The target is Transmembrane and coiled-coil domains protein 2 from Striga asiatica.

Target sequence: MADLPALGDYKVPNIHLTGINVEAINDGDIPTDQQIVSEAHRRRMFKRSRQLIPNLNAADSAGAELRYHMVLTRRANAEMQGAPLHPKLLSILQNLLDGQAQLQTQLQNLQTQLQEGMTKLQTQLQEGTQFQEGSFQEVGSNSRSRKRSKRK

Starting minibinder sequence: MSEFERERREREELPRRAPGMSNEELMRAIEDAKEKNLATILLIAAIEEGMRTGLSPEELAEKALRRFRGYIRSPEMRERLRRYLLERLRAQ

Structure prediction before any mutation:
């Protein structure tokens, strides 16, 4: 069994973010209440700040979410405070299934962005190589195309 | 049945199934869901890295696995995830 690595290696310049550096939880250790609170804060921080913090990517945000549920699972398995275990496990499973749906959407969006970028690059390369010979093509009438850049 | 439709069905059916599931069944489902989440996270990380670099699918998979090595609990799990990544990255 392996320790959970610290997921707080990423640092955002000029921003104090509580909980970004979290301690490893050793194999066999039961997460403390402070560790759970720290993971919840980091999860929220990565989720809310992704668009505001340069270099915080989708994988970092999703990794923080998964780590939070890994910590919750470890705590639930140790039977927290005598509360019924079944509802806690069900809640964790529901969150993981909802998270998977969100991850699949993020993956599709990323794959679409990749395809659109590849298409744009291919078009730019083709236009760069078709300088003089392509100027008279009926499909590419330059004056009409430039006038139509404004949509009606 | 596609993987997306199976996953959606599982999510939608959980409220009806849950009263009859044991804690052991829930723990098994949780472990499976965690591995599926991780597999998708690894693929996202590999694709994001590939957009920034020209690394091969093999190199991208290894970088992603190393980045999230603390989430991987056994060599058998690592190999399942590696195979998944390579199949998905090569199909791109």
């Amino acid at each position: 069994m392996a320790d959970l690595p610290a997921l707080g290696d990423y640092k955002v310049p000029n921003i104090h973010l509580t909980g970004i550096n979290v301690e490893a939880i050793n194999d066999g250790d039961i997460p403390t209440d402070q560790q759970i609170v720290s993971e919840a804060h980091r999860r929220r921080m990565f989720k809310r700040s992704r668009q505001l913090i340069p270099n915080l990517n989708a994988a970092d945000s999703a990794g923080a979410e998964l780590r939070y549920h890994m910590v919750l699972t470890r705590r639930a398995n140790a039977e927290m405070q005598g509360a019924p275990l079944h509802p806690k496990l069900l809640s964790i499973l529901q969150n993981l299934l909802d998270g998977q749906a969100q991850l699949q959407t993020q993956l599709q969006n990323l794959q679409t962005q990749l395809q659109e970028g590849m298409t744009k690059l291919q078009t730019q390369l083709q236009e760069g190589t078709q300088f003089q010979e392509g100027s008279f093509q009926e499909v590419g009438s330059n004056s009409r195309s430039r006038k139509r850049s404004k949509r009606k | 049945m596609s993987e997306f439709e199976r996953e959606r069905r599982e999510r939608e059916e959980l409220p009806r199934r849950a009263p009859g599931m044991s804690n052991e069944e829930l723990m098994r489902a949780i472990e499976d869901a965690k591995e599926k989440n991780l597999a998708t996270i690894l693929l996202i990380a590999a694709i994001e890295e590939g957009m920034r670099t020209g690394l091969s699918p093999e190199e991208l998979a290894e970088k992603a696995l190393r980045r999230f090595r603390g989430y991987i609990r056994s060599p058998e799990m690592r190999e399942r995830l590696r195979r998944y990544l390579l199949e998905r990255l090569r199909a791109q």

All structures and outcomes here are computed predictions, untested by experiment.

## Candidate 1: P15R and M77Q

Neither P15 in binder helix 1 nor M77 in helix 4 touches the target consistently. The predicted effect is positive, and this candidate replaces the starting design as the reference.

R15 forms a salt bridge with target D98, hydrogen-bonds to Q94 and lies against L97, while Q77 makes no lasting contact. A long, positively charged side chain reaching an acidic partner is the likelier explanation, though neither substitution is tested alone.

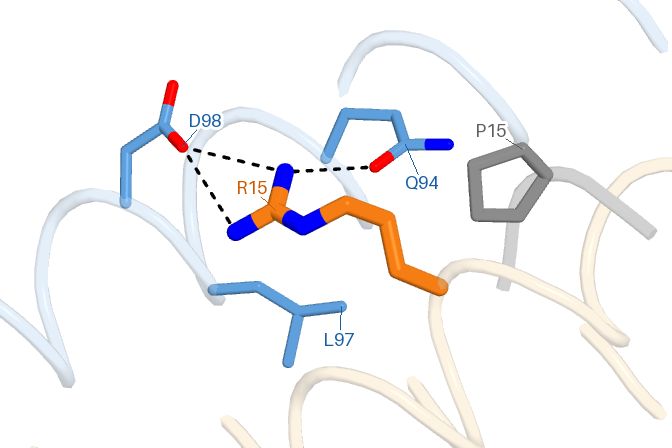
P15R beside target Q94, L97 and D98, with the old side chain gray, the new one orange and target residues blue. The close-ups each come from a single predicted structure, whose polar contacts are dashed; some don't hold up in repeat predictions, and the text doesn't count them.

## Candidate 2: R73Y

R73 sits in a binder loop without a regular target partner. The predicted effect is neutral, so the reference stays. Y73 meets target M1, but a chain end is often mobile and may offer little support.

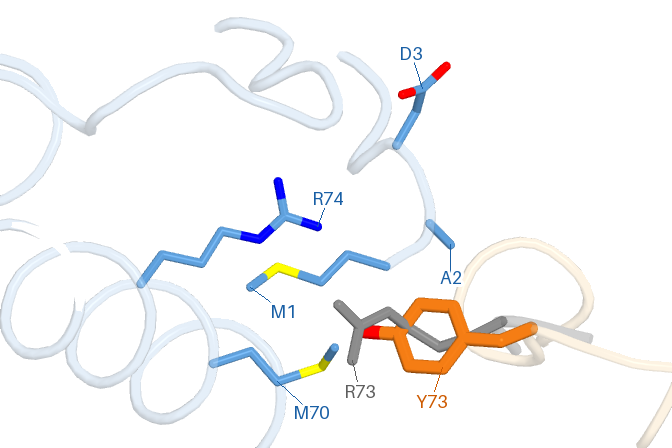
R73Y with target M1, A2, D3, M70 and R74.

## Candidate 3: E24I and I41Q

In binder helix 2, E24 has no stable contact, whereas I41 rests against target A62, L66 and L103. The prediction hardly moves, and neither substitution is kept. I24 finds no partner and Q41 retains only L66, suggesting that isoleucine's full hydrophobic surface is dispensable here.

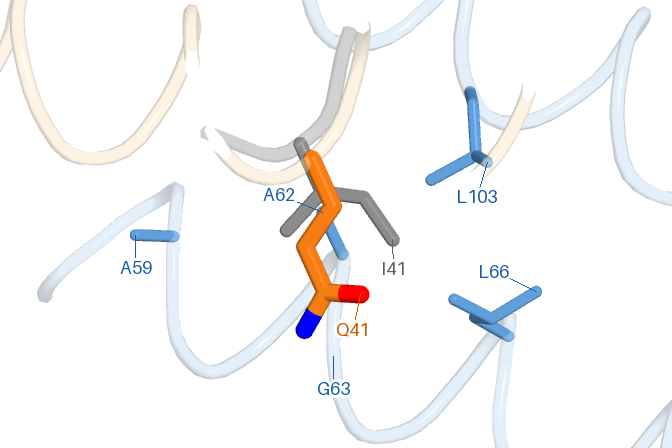
I41Q among target A62, L66 and L103.

## Candidate 4: E7D

E7, in binder helix 1, does not reliably reach the target. Shortening it has essentially no predicted effect, and E7 remains. D7 keeps the negative charge and only grazes target Q104, probably too lightly to matter.

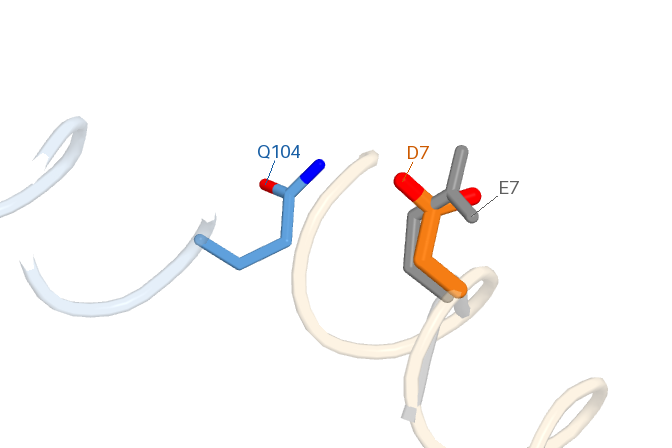
E7D near target Q104.

## Candidate 5: I41N and F68P

Binder I41 contacts target A62, L66 and L103, and F68 in binder helix 3 touches target A59. Together the substitutions are predicted to be neutral, leaving the reference in place.

N41 keeps only L103, and P68 loses touch with the target. Less packing and a proline within a helix would usually be costly, and the contacts do not explain the tolerance.

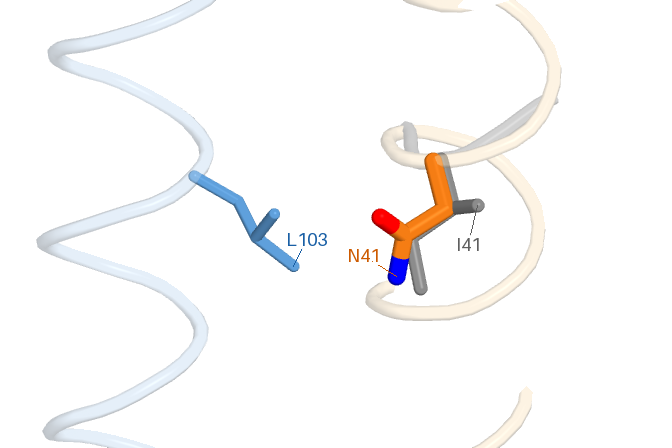
I41N beside target L103.

## Candidate 6: R11Q and L43R

R11 in binder helix 1 lies along target L97, Q100 and A101, while L43 in binder helix 2 meets target L107. No appreciable effect is predicted, and the pair is dropped.

Q11 still reaches L97 and Q100, and R43 still meets L107. Binder N37 and T40 also gain hydrogen bonds to target Q100. The carbon stems of glutamine and arginine plausibly preserve much of the original packing.

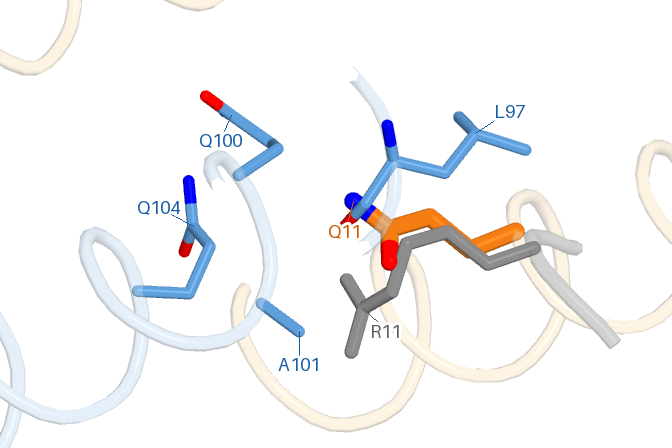
R11Q with target L97, Q100, A101 and Q104.

## Candidate 7: M51L

M51, late in binder helix 2, leans on target L110 and L114. This candidate is predicted to be level with the reference, so methionine stays. L51 holds only L114, but similar hydrophobic character may be enough at this edge of the interface.

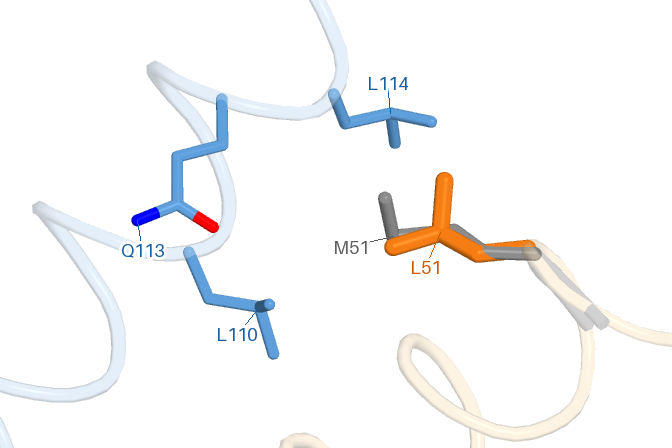
M51L near target L110, Q113 and L114.

## Candidate 8: I41T

This substitution changes only binder I41, which sits against target A62, L66 and L103. Its predicted effect is positive, and T41 enters the reference.

T41 keeps A62 and L66 but releases L103. Nearby, binder I44 gains contact with target A62, and binder E7 and R11 now engage target Q104. Threonine is branched like isoleucine but smaller, so it may let the helices settle together better. Glutamine and asparagine, which lack that shape, both lost A62 in their candidates, so polarity alone seems an unlikely cause.

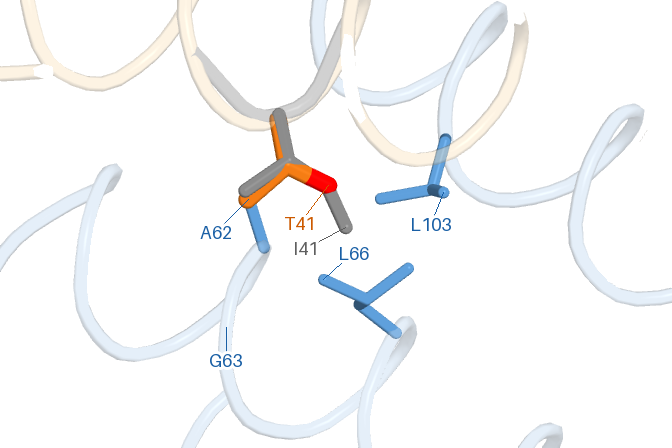
I41T among target A62, G63, L66 and L103.

## Candidate 9: E24Q and E48L

Binder E24 has no persistent partner. At the other end of helix 2, E48 touches target N57 and A58 and hydrogen-bonds to the backbone of A58 and A59. The predicted effect is strongly negative, and both substitutions are discarded.

The binder adopts a different pose, with L48 against target M80 and L93. A carboxylate can accept hydrogen bonds from exposed backbone amides at the start of a helix, which leucine cannot do. Losing this anchor probably drives the change, although a contribution from E24Q cannot be excluded.

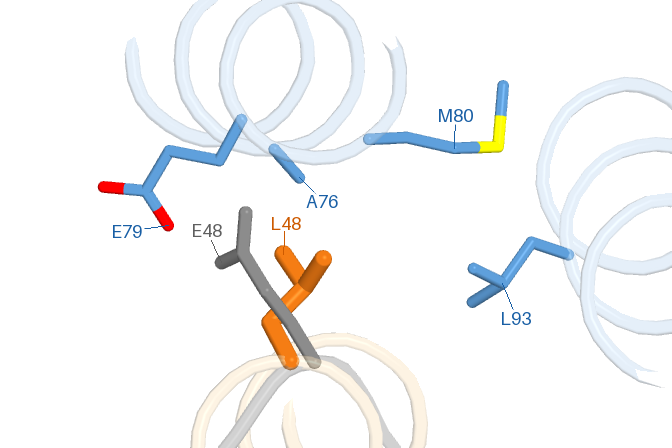
E48L with target A76, E79, M80 and L93, the old binder overlaid on the new pose.

## Candidate 10: R11Q and R88L

Binder R11 now hydrogen-bonds to target Q104 as well as touching L97, Q100 and A101. R88 in binder helix 4 just brushes target L107 and Q111. With a negligible predicted effect, the reference stands.

Q11 retains only A101, L88 makes no regular contact, and binder R15 loses its hydrogen bond to target Q94. These polar contacts may be too exposed to water to contribute much.

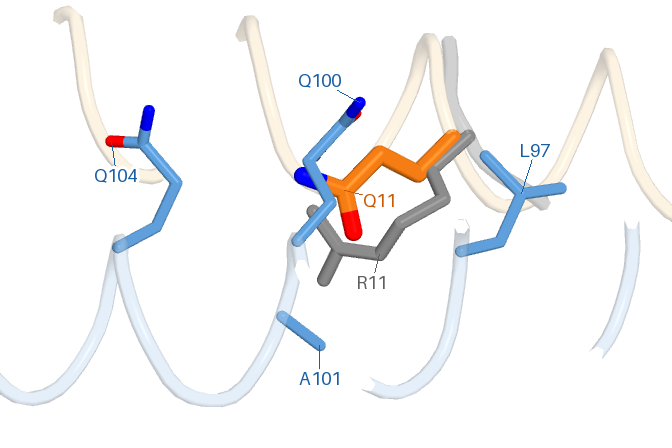
R11Q alongside target L97, Q100, A101 and Q104.

## Candidate 11: F4E and P19R

In binder helix 1, F4 rests on target Q108, while P19 touches target L90 and makes a backbone hydrogen bond to H86. The predicted effect is neutral, and neither change carries forward. E4 still meets Q108, whereas R19 only skims H86 and L90. Neither original side chain appears essential.

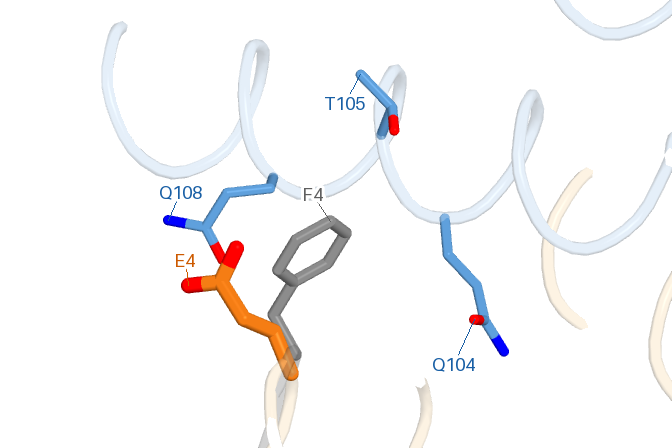
F4E near target Q104, T105 and Q108.

## Candidate 12: N23P and T41Q

N23, at the start of binder helix 2, contacts target H86 and L89, and binder T41 contacts target A62 and L66. Here the predicted effect is negative, so the reference keeps both residues.

P23 scarcely reaches L89, Q41 shifts to target L103, and binder I44 loses target A62. The longer glutamine may undo the fit that threonine allows, consistent with its earlier showing on a par with isoleucine. The proline could also contribute.

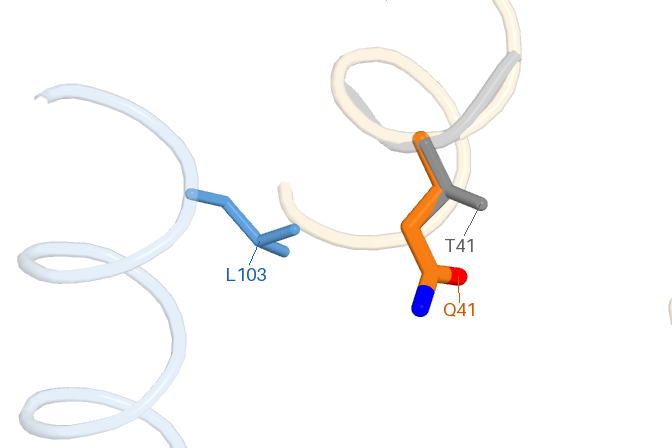
T41Q beside target L103.

## Candidate 13: K34L and E87A

K34 in binder helix 2 lies against target M70 and L96, while E87 in binder helix 4 has no dependable contact. The pair has a positive predicted effect and joins the reference.

L34 nestles against target H69, M70 and T73, and A87 remains unengaged. The start of helix 2 also gains contacts, with binder N23, E24 and M27 reaching target P84, M80 and A76, respectively. Leucine probably suits this partly hydrophobic surface better than charged lysine, but its effect is not separated from that of E87A.

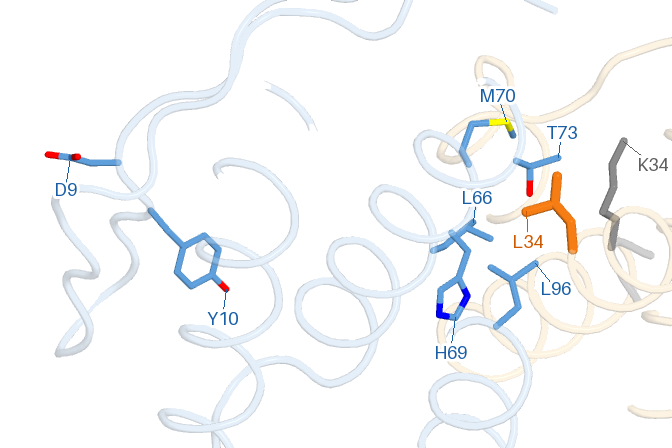
K34L among target H69, M70, T73 and L96.

## Candidate 14: L38Y

L38, in the middle of binder helix 2, presses against target L66. A large negative effect is predicted, and leucine is retained.

Y38 touches both L66 and target M70, while binder N23 and E24 lose their new contacts with target P84 and M80. Other contacts appear, so the cause is uncertain, but the bulky ring may push helix 2 out of its preferred position.

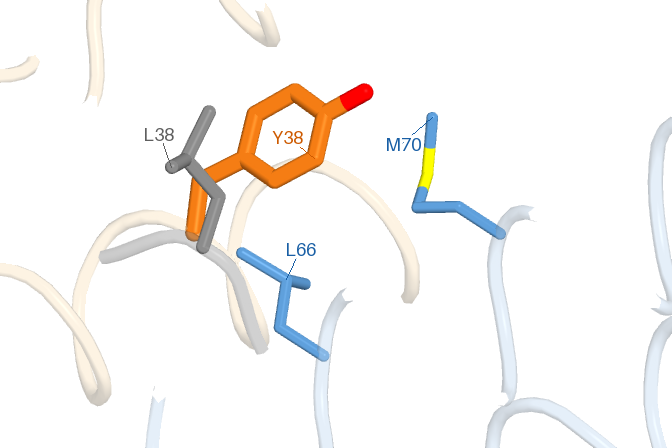
L38Y beside target L66 and M70.

## Candidate 15: K36N and R88D

K36 in binder helix 2 touches target Q100, and binder R88 lies at the fringe of target L107 and Q111. The prediction is essentially unchanged, as is the reference. N36 hydrogen-bonds to target Q104 and D88 has no steady partner, which suggests an even trade of peripheral contacts.

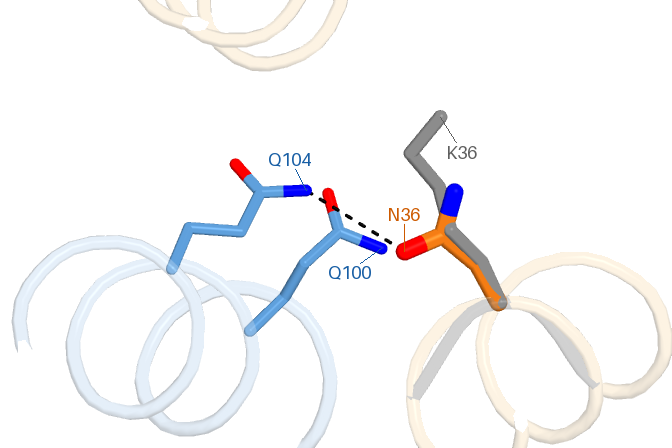
K36N near target Q100 and Q104.

## What the predictions favor

The best design is candidate 13, carrying P15R, K34L, I41T, M77Q and E87A. Relative to the start, their combined predicted effect is strongly positive, and the interface is modelled with confidence.

Final sequence: MSEFERERREREELRRRAPGMSNEELMRAIEDALEKNLATTLLIAAIEEGMRTGLSPEELAEKALRRFRGYIRSPEQRERLRRYLLARLRAQ

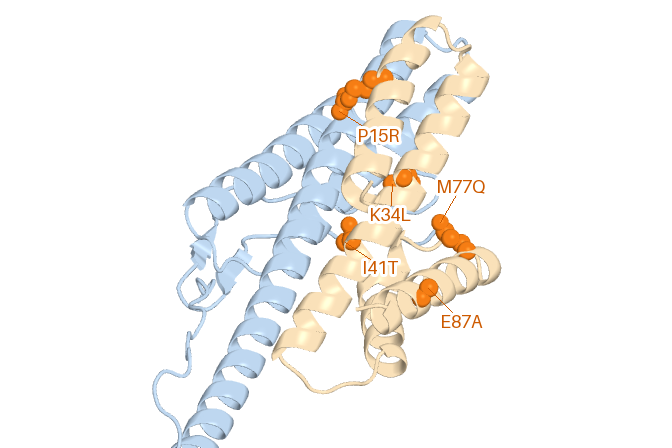
The final complex, with the target pale blue, the binder pale orange and the substituted side chains as orange spheres.

The predictions favor a largely hydrophobic face on binder helix 2, where L26, I30, A33, I44, I47 and M51 follow the target's leucine-rich helix from L89 to L114. Facing target A62, L66 and M70, they favor modest side chains: small, branched threonine at binder position 41, leucine at 38 and probably leucine at 34.

Polar anchors appear to complete the fit, with a hydrogen-bond acceptor at binder position 48 for the backbone of target A58 and A59, and arginine at binder position 15 for target D98. Binder positions 4, 7, 11, 36, 73 and 88 tolerate the substitutions tried without benefit. The predictions argue against a bulky aromatic at 38 and, on evidence from paired substitutions, against a hydrophobic residue at 48 or glutamine at 41 combined with proline at 23.